# Changes to a minibinder against RuvA

The target was the Holliday junction branch migration complex subunit RuvA, from Bacillota.

Target sequence: MYYSLKGKISFIGENFIVIEVGGIGYQVLVSHVEDYVLGEEQFIFTHQVTREDDQYLIGFSSRLEKDAFLSLIGVKGLGPKTAINALKATTPEALNKAIASNNIAYLKRLPGIGAKAAAQIILDLKGQITGEKGDPERYEDVKKALKQLGFKVAAIDRVLADINEENASMEQVLALALKKLRK

Starting binder: PDLEILRIMLKIAEIAKAGDPAGVPEFLILLRKLRDSGISDEIDAKVALLYSLFHDVMNDPEISKKEKKEIGPVIGNLMLRVINEYLAEQ

Predicted structure:
């Protein structure tokens, strides 16, 4: 199982590249052929798909792109080919923002993603609180949820200022905030 | 298990599955009642996340009525899983 490849890009197709390593040309499916330059040596991340009657490599120009792909194929009913196709129309950053903000409309416009799949993506992947401690935007998705529940902004801000969880999920931060808001 | 809590949670699941914008205010009222009935903070947070998605979907003009009817059951089925978690806590 290959984690990564470093070699010369010897061919660029419509939805795949060939990367040559030690005289071996690896065919690698990619979402963004424009990330690769024919004739240049590049480092790429890979994911191998093994099926009963098919094996192929999927490639990524960044770790963020690979992580987005792995997240998508973790969603029930969302396969590797659908995930590659969807990633043609978005970036890891845009995908994560849409998930965090419940943006079904954005997700359902991705190739191969309908409204039902978009909801499943959000519900399965709505995720880790990100951002550095002290960042004023760190808990914006939690604030949005609390505002929708009818809590006042001043109370929300006071409660969230006391929450300093580094690796908490949105669900965990919400639970802590709701506990504090009851008091 | 508290039968009133279970009744409220089942009604929330029904509202979500219907996929109707008219259900947004009722969902919120029921969530507040559920919160006042002494559910755990973990259950409260899970239902709050379902409400947040339901609210945003039902109020999004770019999501068709047909698509809202498709999304509703996804949210409602996850609410049924939250009910099972509540029962497991008892």
């Amino acid at each position: 199982m290959y984690y990564s490849l470093k070699g010369k890009i010897s061919f660029i197709g419509e939805n795949f590249i060939v990367i040559e390593v030690g005289g071996i040309g690896y065919q690698v499916l990619v979402s963004h052929v424009e990330d690769y330059v024919l004739g240049e040596e590049q480092f790429i991340f890979t994911h191998q798909v093994t099926r009963e009657d098919d094996q192929y490599l999927i490639g990524f120009s960044s770790r963020l792109e690979k992580d987005a792909f792995l997240s998508l194929i973790g969603v029930k009913g969302l396969g590797p080919k659908t995930a590659i196709n969807a990633l043609k129309a978005t970036t890891p950053e845009a995908l994560n923002k849409a998930i965090a903000s419940n943006n079904i409309a954005y997700l359902k416009r991705l190739p191969g993603i309908g409204a039902k799949a978009a909801a499943q993506i959000i519900l399965d992947l709505k995720g880790q609180i990100t951002g550095e401690k002290g960042d004023p935007e760190r808990y914006e998705d939690v604030k949005k949820a609390l505002k929708q529940l009818g809590f006042k902004v001043a109370a929300i801000d006071r409660v969230l200022a006391d929450i300093n969880e580094e690796n908490a999920s949105m669900e965990q931060v919400l639970a802590l905030a709701l506990k504090k808001l009851r008091k | 298990p508290d039968l009133e809590i279970l009744r409220i949670m089942l009604k929330i699941a029904e509202i979500a599955k219907a996929g109707d914008p008219a259900g947004v205010p009722e969902f919120l009222i029921l969530l507040r009642k559920l919160r006042d009935s002494g559910i755990s903070d973990e259950i409260d947070a899970k239902v709050a996340l379902l409400y947040s998605l339901f609210h945003d979907v039902m109020n999004d003009p770019e999501i068709s009525k047909k698509e809202k009817k498709e999304i509703g059951p996804v949210i409602g089925n996850l609410m049924l899983r939250v009910i099972n978690e509540y029962l497991a806590e008892q």

Every structure and outcome here was predicted by computer, and none was confirmed by experiment.

## Asp41Trp, Asp56Gln and Glu62Tyr

Tryptophan in place of the binder's Asp41, glutamine in place of Asp56 and tyrosine in place of Glu62 were together expected to hurt badly. The original acids, two on helix 3 and one in the following loop, had formed salt bridges with target Arg182, Lys144 and Arg109, respectively. The mutant could not be placed reliably on RuvA, perhaps because those charges were gone.

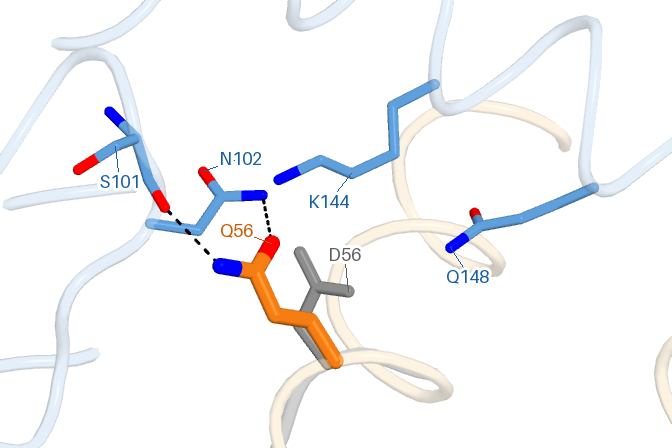
Glutamine (orange) in place of Asp56 (gray), with target Asn102, Lys144 and Gln148 in blue. Here and below, any dashes link polar atoms that lie close in one sampled model; some don't hold up in repeat predictions, and the text doesn't count them.

## Asp44Ala, Ser52Ala and Glu67Thr

Alanines in place of Asp44 and Ser52, with threonine in place of Glu67, were also expected to hurt greatly. The two acids had paired with target Arg182 and Lys108, while the serine had hydrogen-bonded to target Asn102 and Gln148. No dependable complex emerged, and no single change could be blamed.

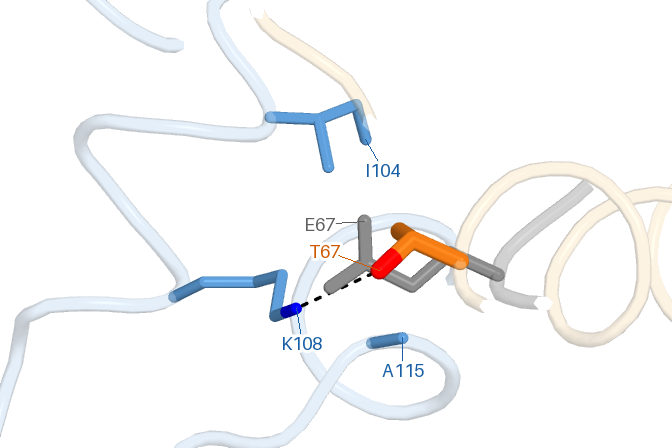
Threonine in place of Glu67, with target Ile104, Lys108 and Ala115.

## Glu62Val

Valine in place of Glu62 was expected to hurt. This loop glutamate had rested against target Ala105 and paired with Arg109. Valine cannot form that salt bridge, a plausible cost, although the mutant's placement was uncertain.

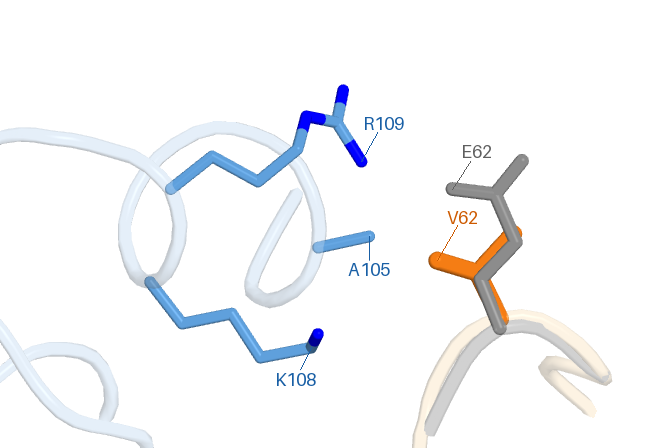
Valine in place of Glu62, overlaid on the starting pose beside target Ala105 and Arg109.

## Asp56Leu

Leucine in place of Asp56 was expected to hurt severely. The aspartate had hydrogen-bonded to target Asn102 and Gln148 besides pairing with Lys144. A greasy side chain probably suited this polar patch poorly, but there was no trustworthy structure to confirm it.

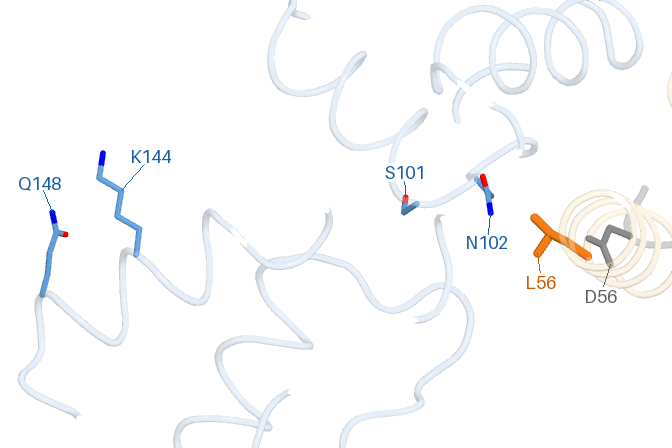
Leucine in place of Asp56, with target Asn102, Lys144 and Gln148.

## Ser52Asn

On helix 3, asparagine in place of Ser52 was expected to hurt, leaving the starting binder as the current lead. The longer side chain may have upset the hydrogen bonds to target Asn102 and Gln148, though its own contacts remained unresolved.

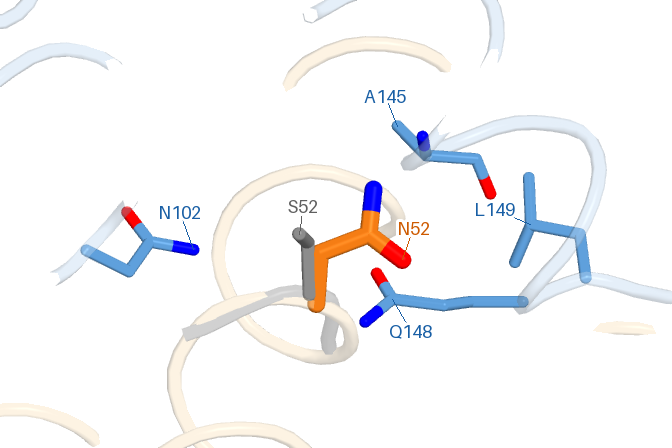
Asparagine in place of Ser52, overlaid on the starting pose beside target Asn102 and Gln148.

## Asp44Leu

Leucine in place of Asp44 was expected to help greatly, and this mutant became the current lead. The helix 3 aspartate had touched target Leu178 and formed a salt bridge with Arg182. Leucine packed against both, suggesting that this spot favored nonpolar surface over charge.

Binder helix 2 adjusted too. Its Arg35 escaped a repulsion with target Arg182 and hydrogen-bonded to the backbone of target Leu149, while its Arg32 switched from that backbone to the neighboring Gln148's. Binder Leu28 lost contact with target Leu149.

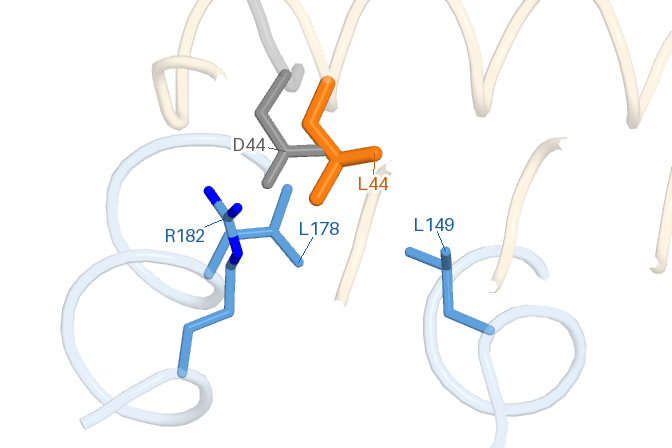
Leucine in place of Asp44, with target Leu149, Leu178 and Arg182.

## Ala45Leu, Lys46Met and Glu70Asp

Leucine in place of Ala45, methionine in place of Lys46 and aspartate in place of Glu70 were expected to hurt substantially. The leucine kept alanine's contact with target Leu174 but lost Ala175, and the methionine gave up a salt bridge to target Glu171. The aspartate still touched target Lys116. Crowding or lost charge pairing on helix 3 may have been responsible.

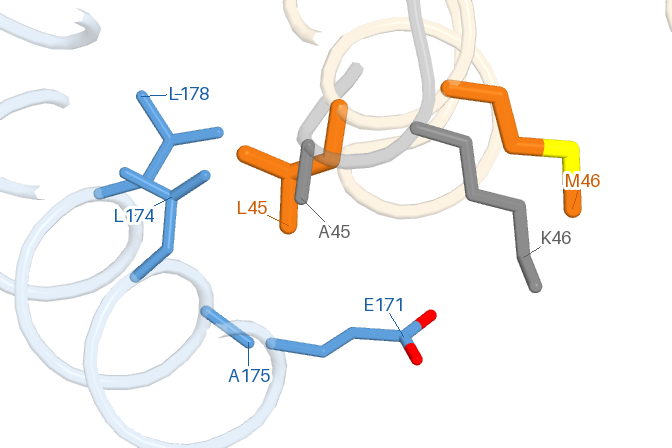
Leucine in place of Ala45 and methionine in place of Lys46, with target Glu171, Leu174 and Ala175.

## Arg32Gln, His55Glu and Leu78Lys

Glutamine in place of Arg32, glutamate in place of His55 and lysine in place of Leu78 were expected to help, and all three entered the current lead. Glutamine preserved the contacts with target Gln148 and Leu149, and lysine still lay against target Leu123. Glutamate grazed target Gln148, as histidine had, and also Lys144. These small differences did not clearly explain the gain.

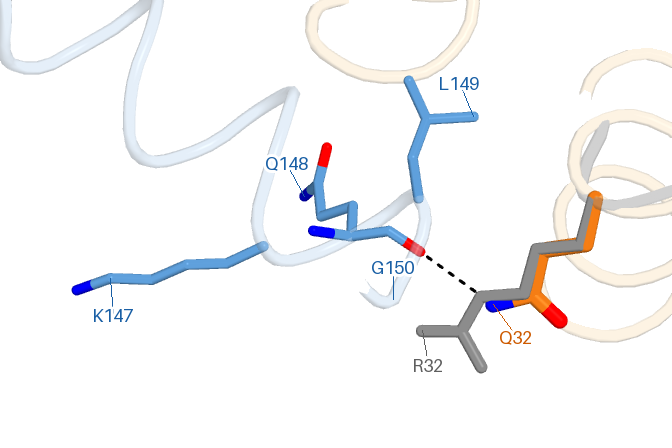
Glutamine in place of Arg32, with target Gln148 and Leu149.

## Gln32Arg, Leu50Ile and Arg81Glu

Arginine in place of Gln32, isoleucine in place of Leu50 and glutamate in place of Arg81 were expected to help, making this mutant the current lead. The first two hardly altered their contacts. On helix 4, however, Arg81 had faced the like charge of target Lys76, and glutamate turned that repulsion into a salt bridge. Binder Lys78 also paired with target Asp124. Better charge matching was a likely explanation, though no change was tested alone.

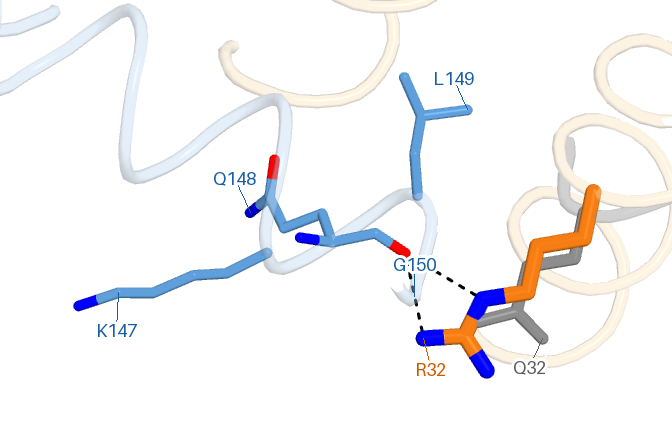
Arginine in place of Gln32, with target Gln148 and Leu149.

## Arg35Lys, Leu49Phe and Lys78Glu

Lysine in place of Arg35, phenylalanine in place of Leu49 and glutamate in place of Lys78 were expected to make little difference and were not kept. The new lysine retained arginine's contacts. The ring reached beyond target Glu171 and Leu174 to Lys126, Val142, Ala145 and Met170, while the glutamate replaced attraction to target Asp124 with repulsion. Gains and losses may have cancelled.

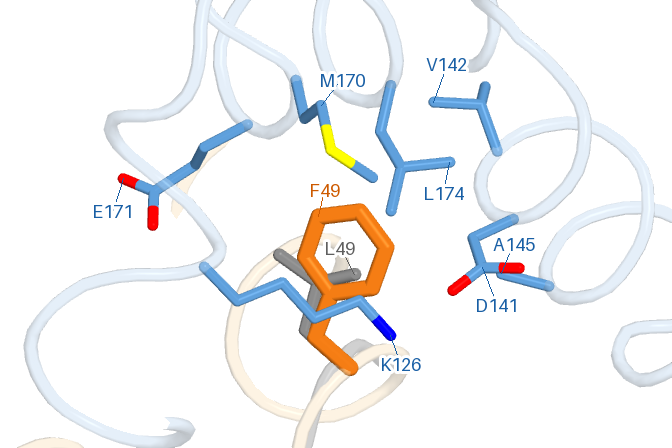
Phenylalanine in place of Leu49, with target Lys126, Val142, Met170 and Leu174.

## Asp56Ser

Serine in place of Asp56 was expected to be roughly neutral, so the current lead stood. Serine still touched target Asn102 but lost the hydrogen bond to it and the salt bridge to Lys144. A small polar residue may have fitted where leucine had not, or the current lead may have been more forgiving than the start.

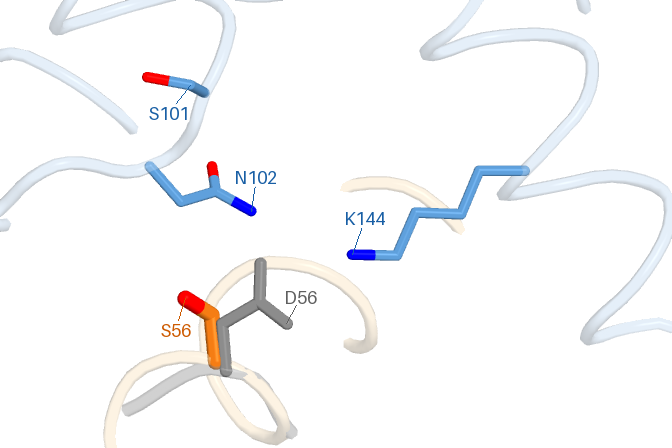
Serine in place of Asp56, with target Asn102 and Lys144.

## Arg32Ser

With serine in place of Arg32, little effect was expected, and arginine stayed. Serine lost both the hydrogen bond to the backbone of target Gln148 and the packing against Leu149, suggesting that these contacts were dispensable.

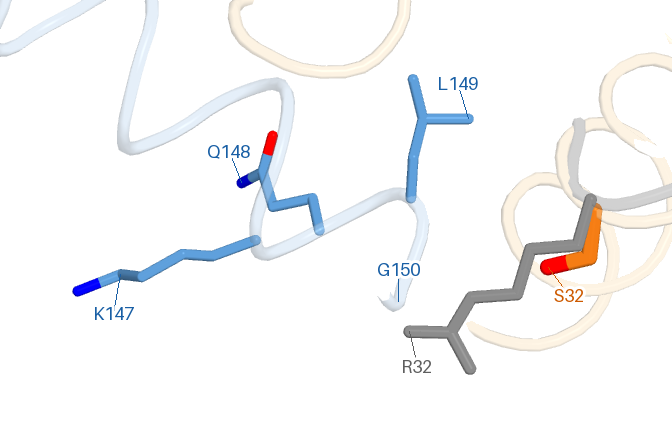
Serine in place of Arg32, with target Gln148 and Leu149.

## Leu31Phe, Leu34Ala and Glu42Ala

Phenylalanine in place of Leu31, with alanines in place of Leu34 and Glu42, was expected neither to help nor to hurt, and the mutant was set aside. The helix 2 ring met target Leu149 as leucine had. The other two positions only brushed target Arg182 and Ala175, before and after, so probably had little to lose.

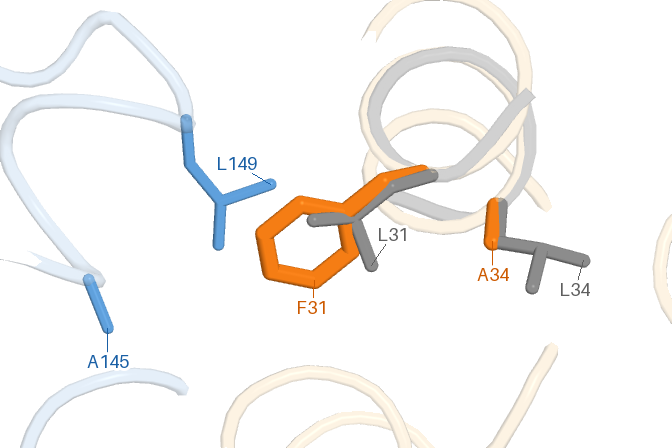
Phenylalanine in place of Leu31 and alanine in place of Leu34, with target Ala145 and Leu149.

## Arg32Lys, Ile39Phe and Glu67Pro

Lysine in place of Arg32, phenylalanine in place of Ile39 and proline in place of Glu67 were expected to change little and were dropped. Lysine loosened the contacts with target Gln148 and Leu149, and proline lost the salt bridge to target Lys108. The binder's loop position 39 kept its hydrogen bond to target Arg182, presumably because it used the backbone.

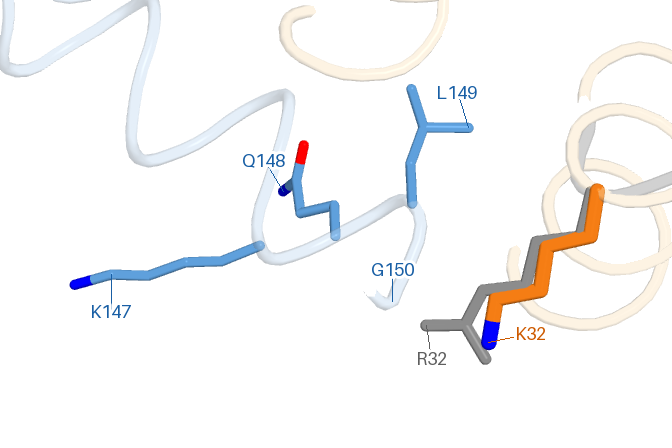
Lysine in place of Arg32, with target Gln148, Leu149 and Gly150.

## Leu10Lys, Pro73Leu and Lys78Arg

From lysine in place of Leu10, leucine in place of Pro73 and arginine in place of Lys78, no clear effect was expected, and none was adopted. The first two positions never steadily engaged RuvA. Arginine stayed against target Leu123 but lost the pairing with Asp124, apparently at little cost.

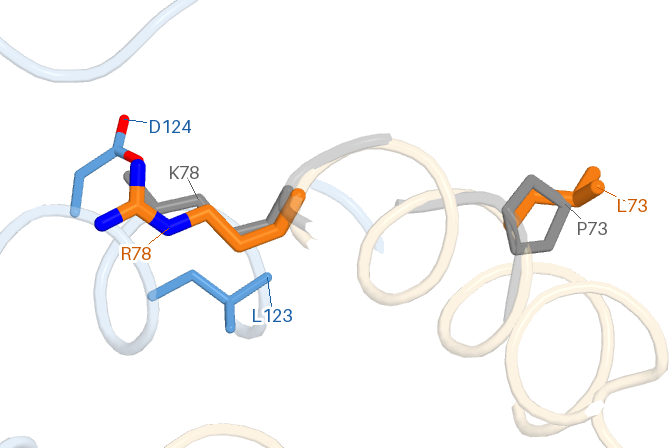
Arginine in place of Lys78 and leucine in place of Pro73, with target Leu123 and Asp124.

## Leu31Glu, Glu42Lys and Ser52Lys

Glutamate in place of Leu31, with lysines in place of Glu42 and Ser52, was expected to leave binding about level. The first two kept their contacts. Binder Lys52 lost serine's hydrogen bonds to target Asn102 and pressed against the positive Lys144, which no longer paired with binder Asp56. The contacts did not explain why this was tolerated, and the current lead remained.

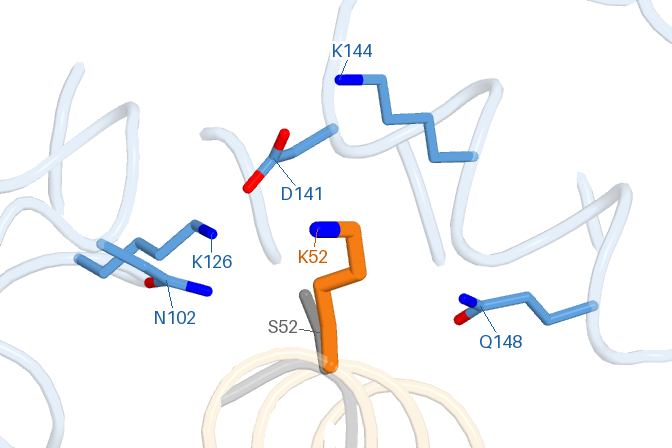
Lysine in place of Ser52, with target Asn102 and Lys144.

## What RuvA wants from a binder

The best design, predicted to bind far better than the start, carried Leu44, Ile50, Glu55, Lys78 and Glu81.

Final binder: PDLEILRIMLKIAEIAKAGDPAGVPEFLILLRKLRDSGISDEILAKVALIYSLFEDVMNDPEISKKEKKEIGPVIGNKMLEVINEYLAEQ

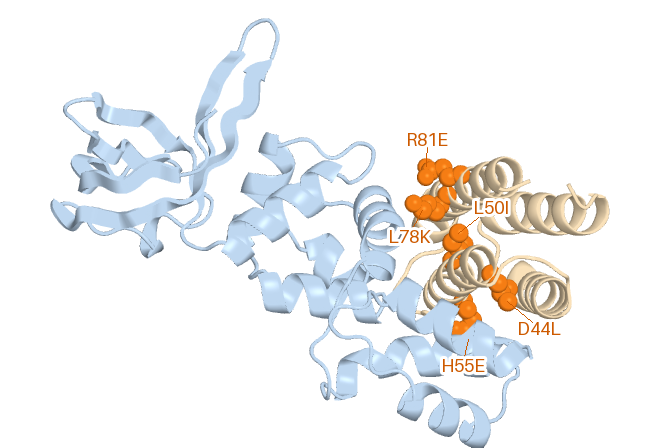
The final complex, with RuvA pale blue, the binder pale orange and side chains that differ from the start as orange spheres.

The predictions favored a nonpolar face on binder helix 3, most clearly leucine at position 44 against target Leu178 and Arg182. Binder Ala45, Ala48, Leu49, Leu53 and Val57 extended that face across target Leu174, Leu149 and Ile104. On helix 4, Ile71, Val74 and Ile75 covered the target helix running from Ala115 to Leu123.

Around this core, the favored design matched charges: binder Asp41, Lys46 and Glu81 paired with target Arg182, Glu171 and Lys76, although these positions were only changed in groups. Binder positions 32 and 78 accepted varied side chains, and position 56 took either aspartate or serine.

In the starting binder, the predictions argued against leucine at 56, asparagine at 52 and valine at 62. Later, they disfavored a combination that enlarged binder Ala45 and removed the charge of Lys46. Extra contacts did not always improve predicted binding: the largest gain came from trading a salt bridge for nonpolar packing.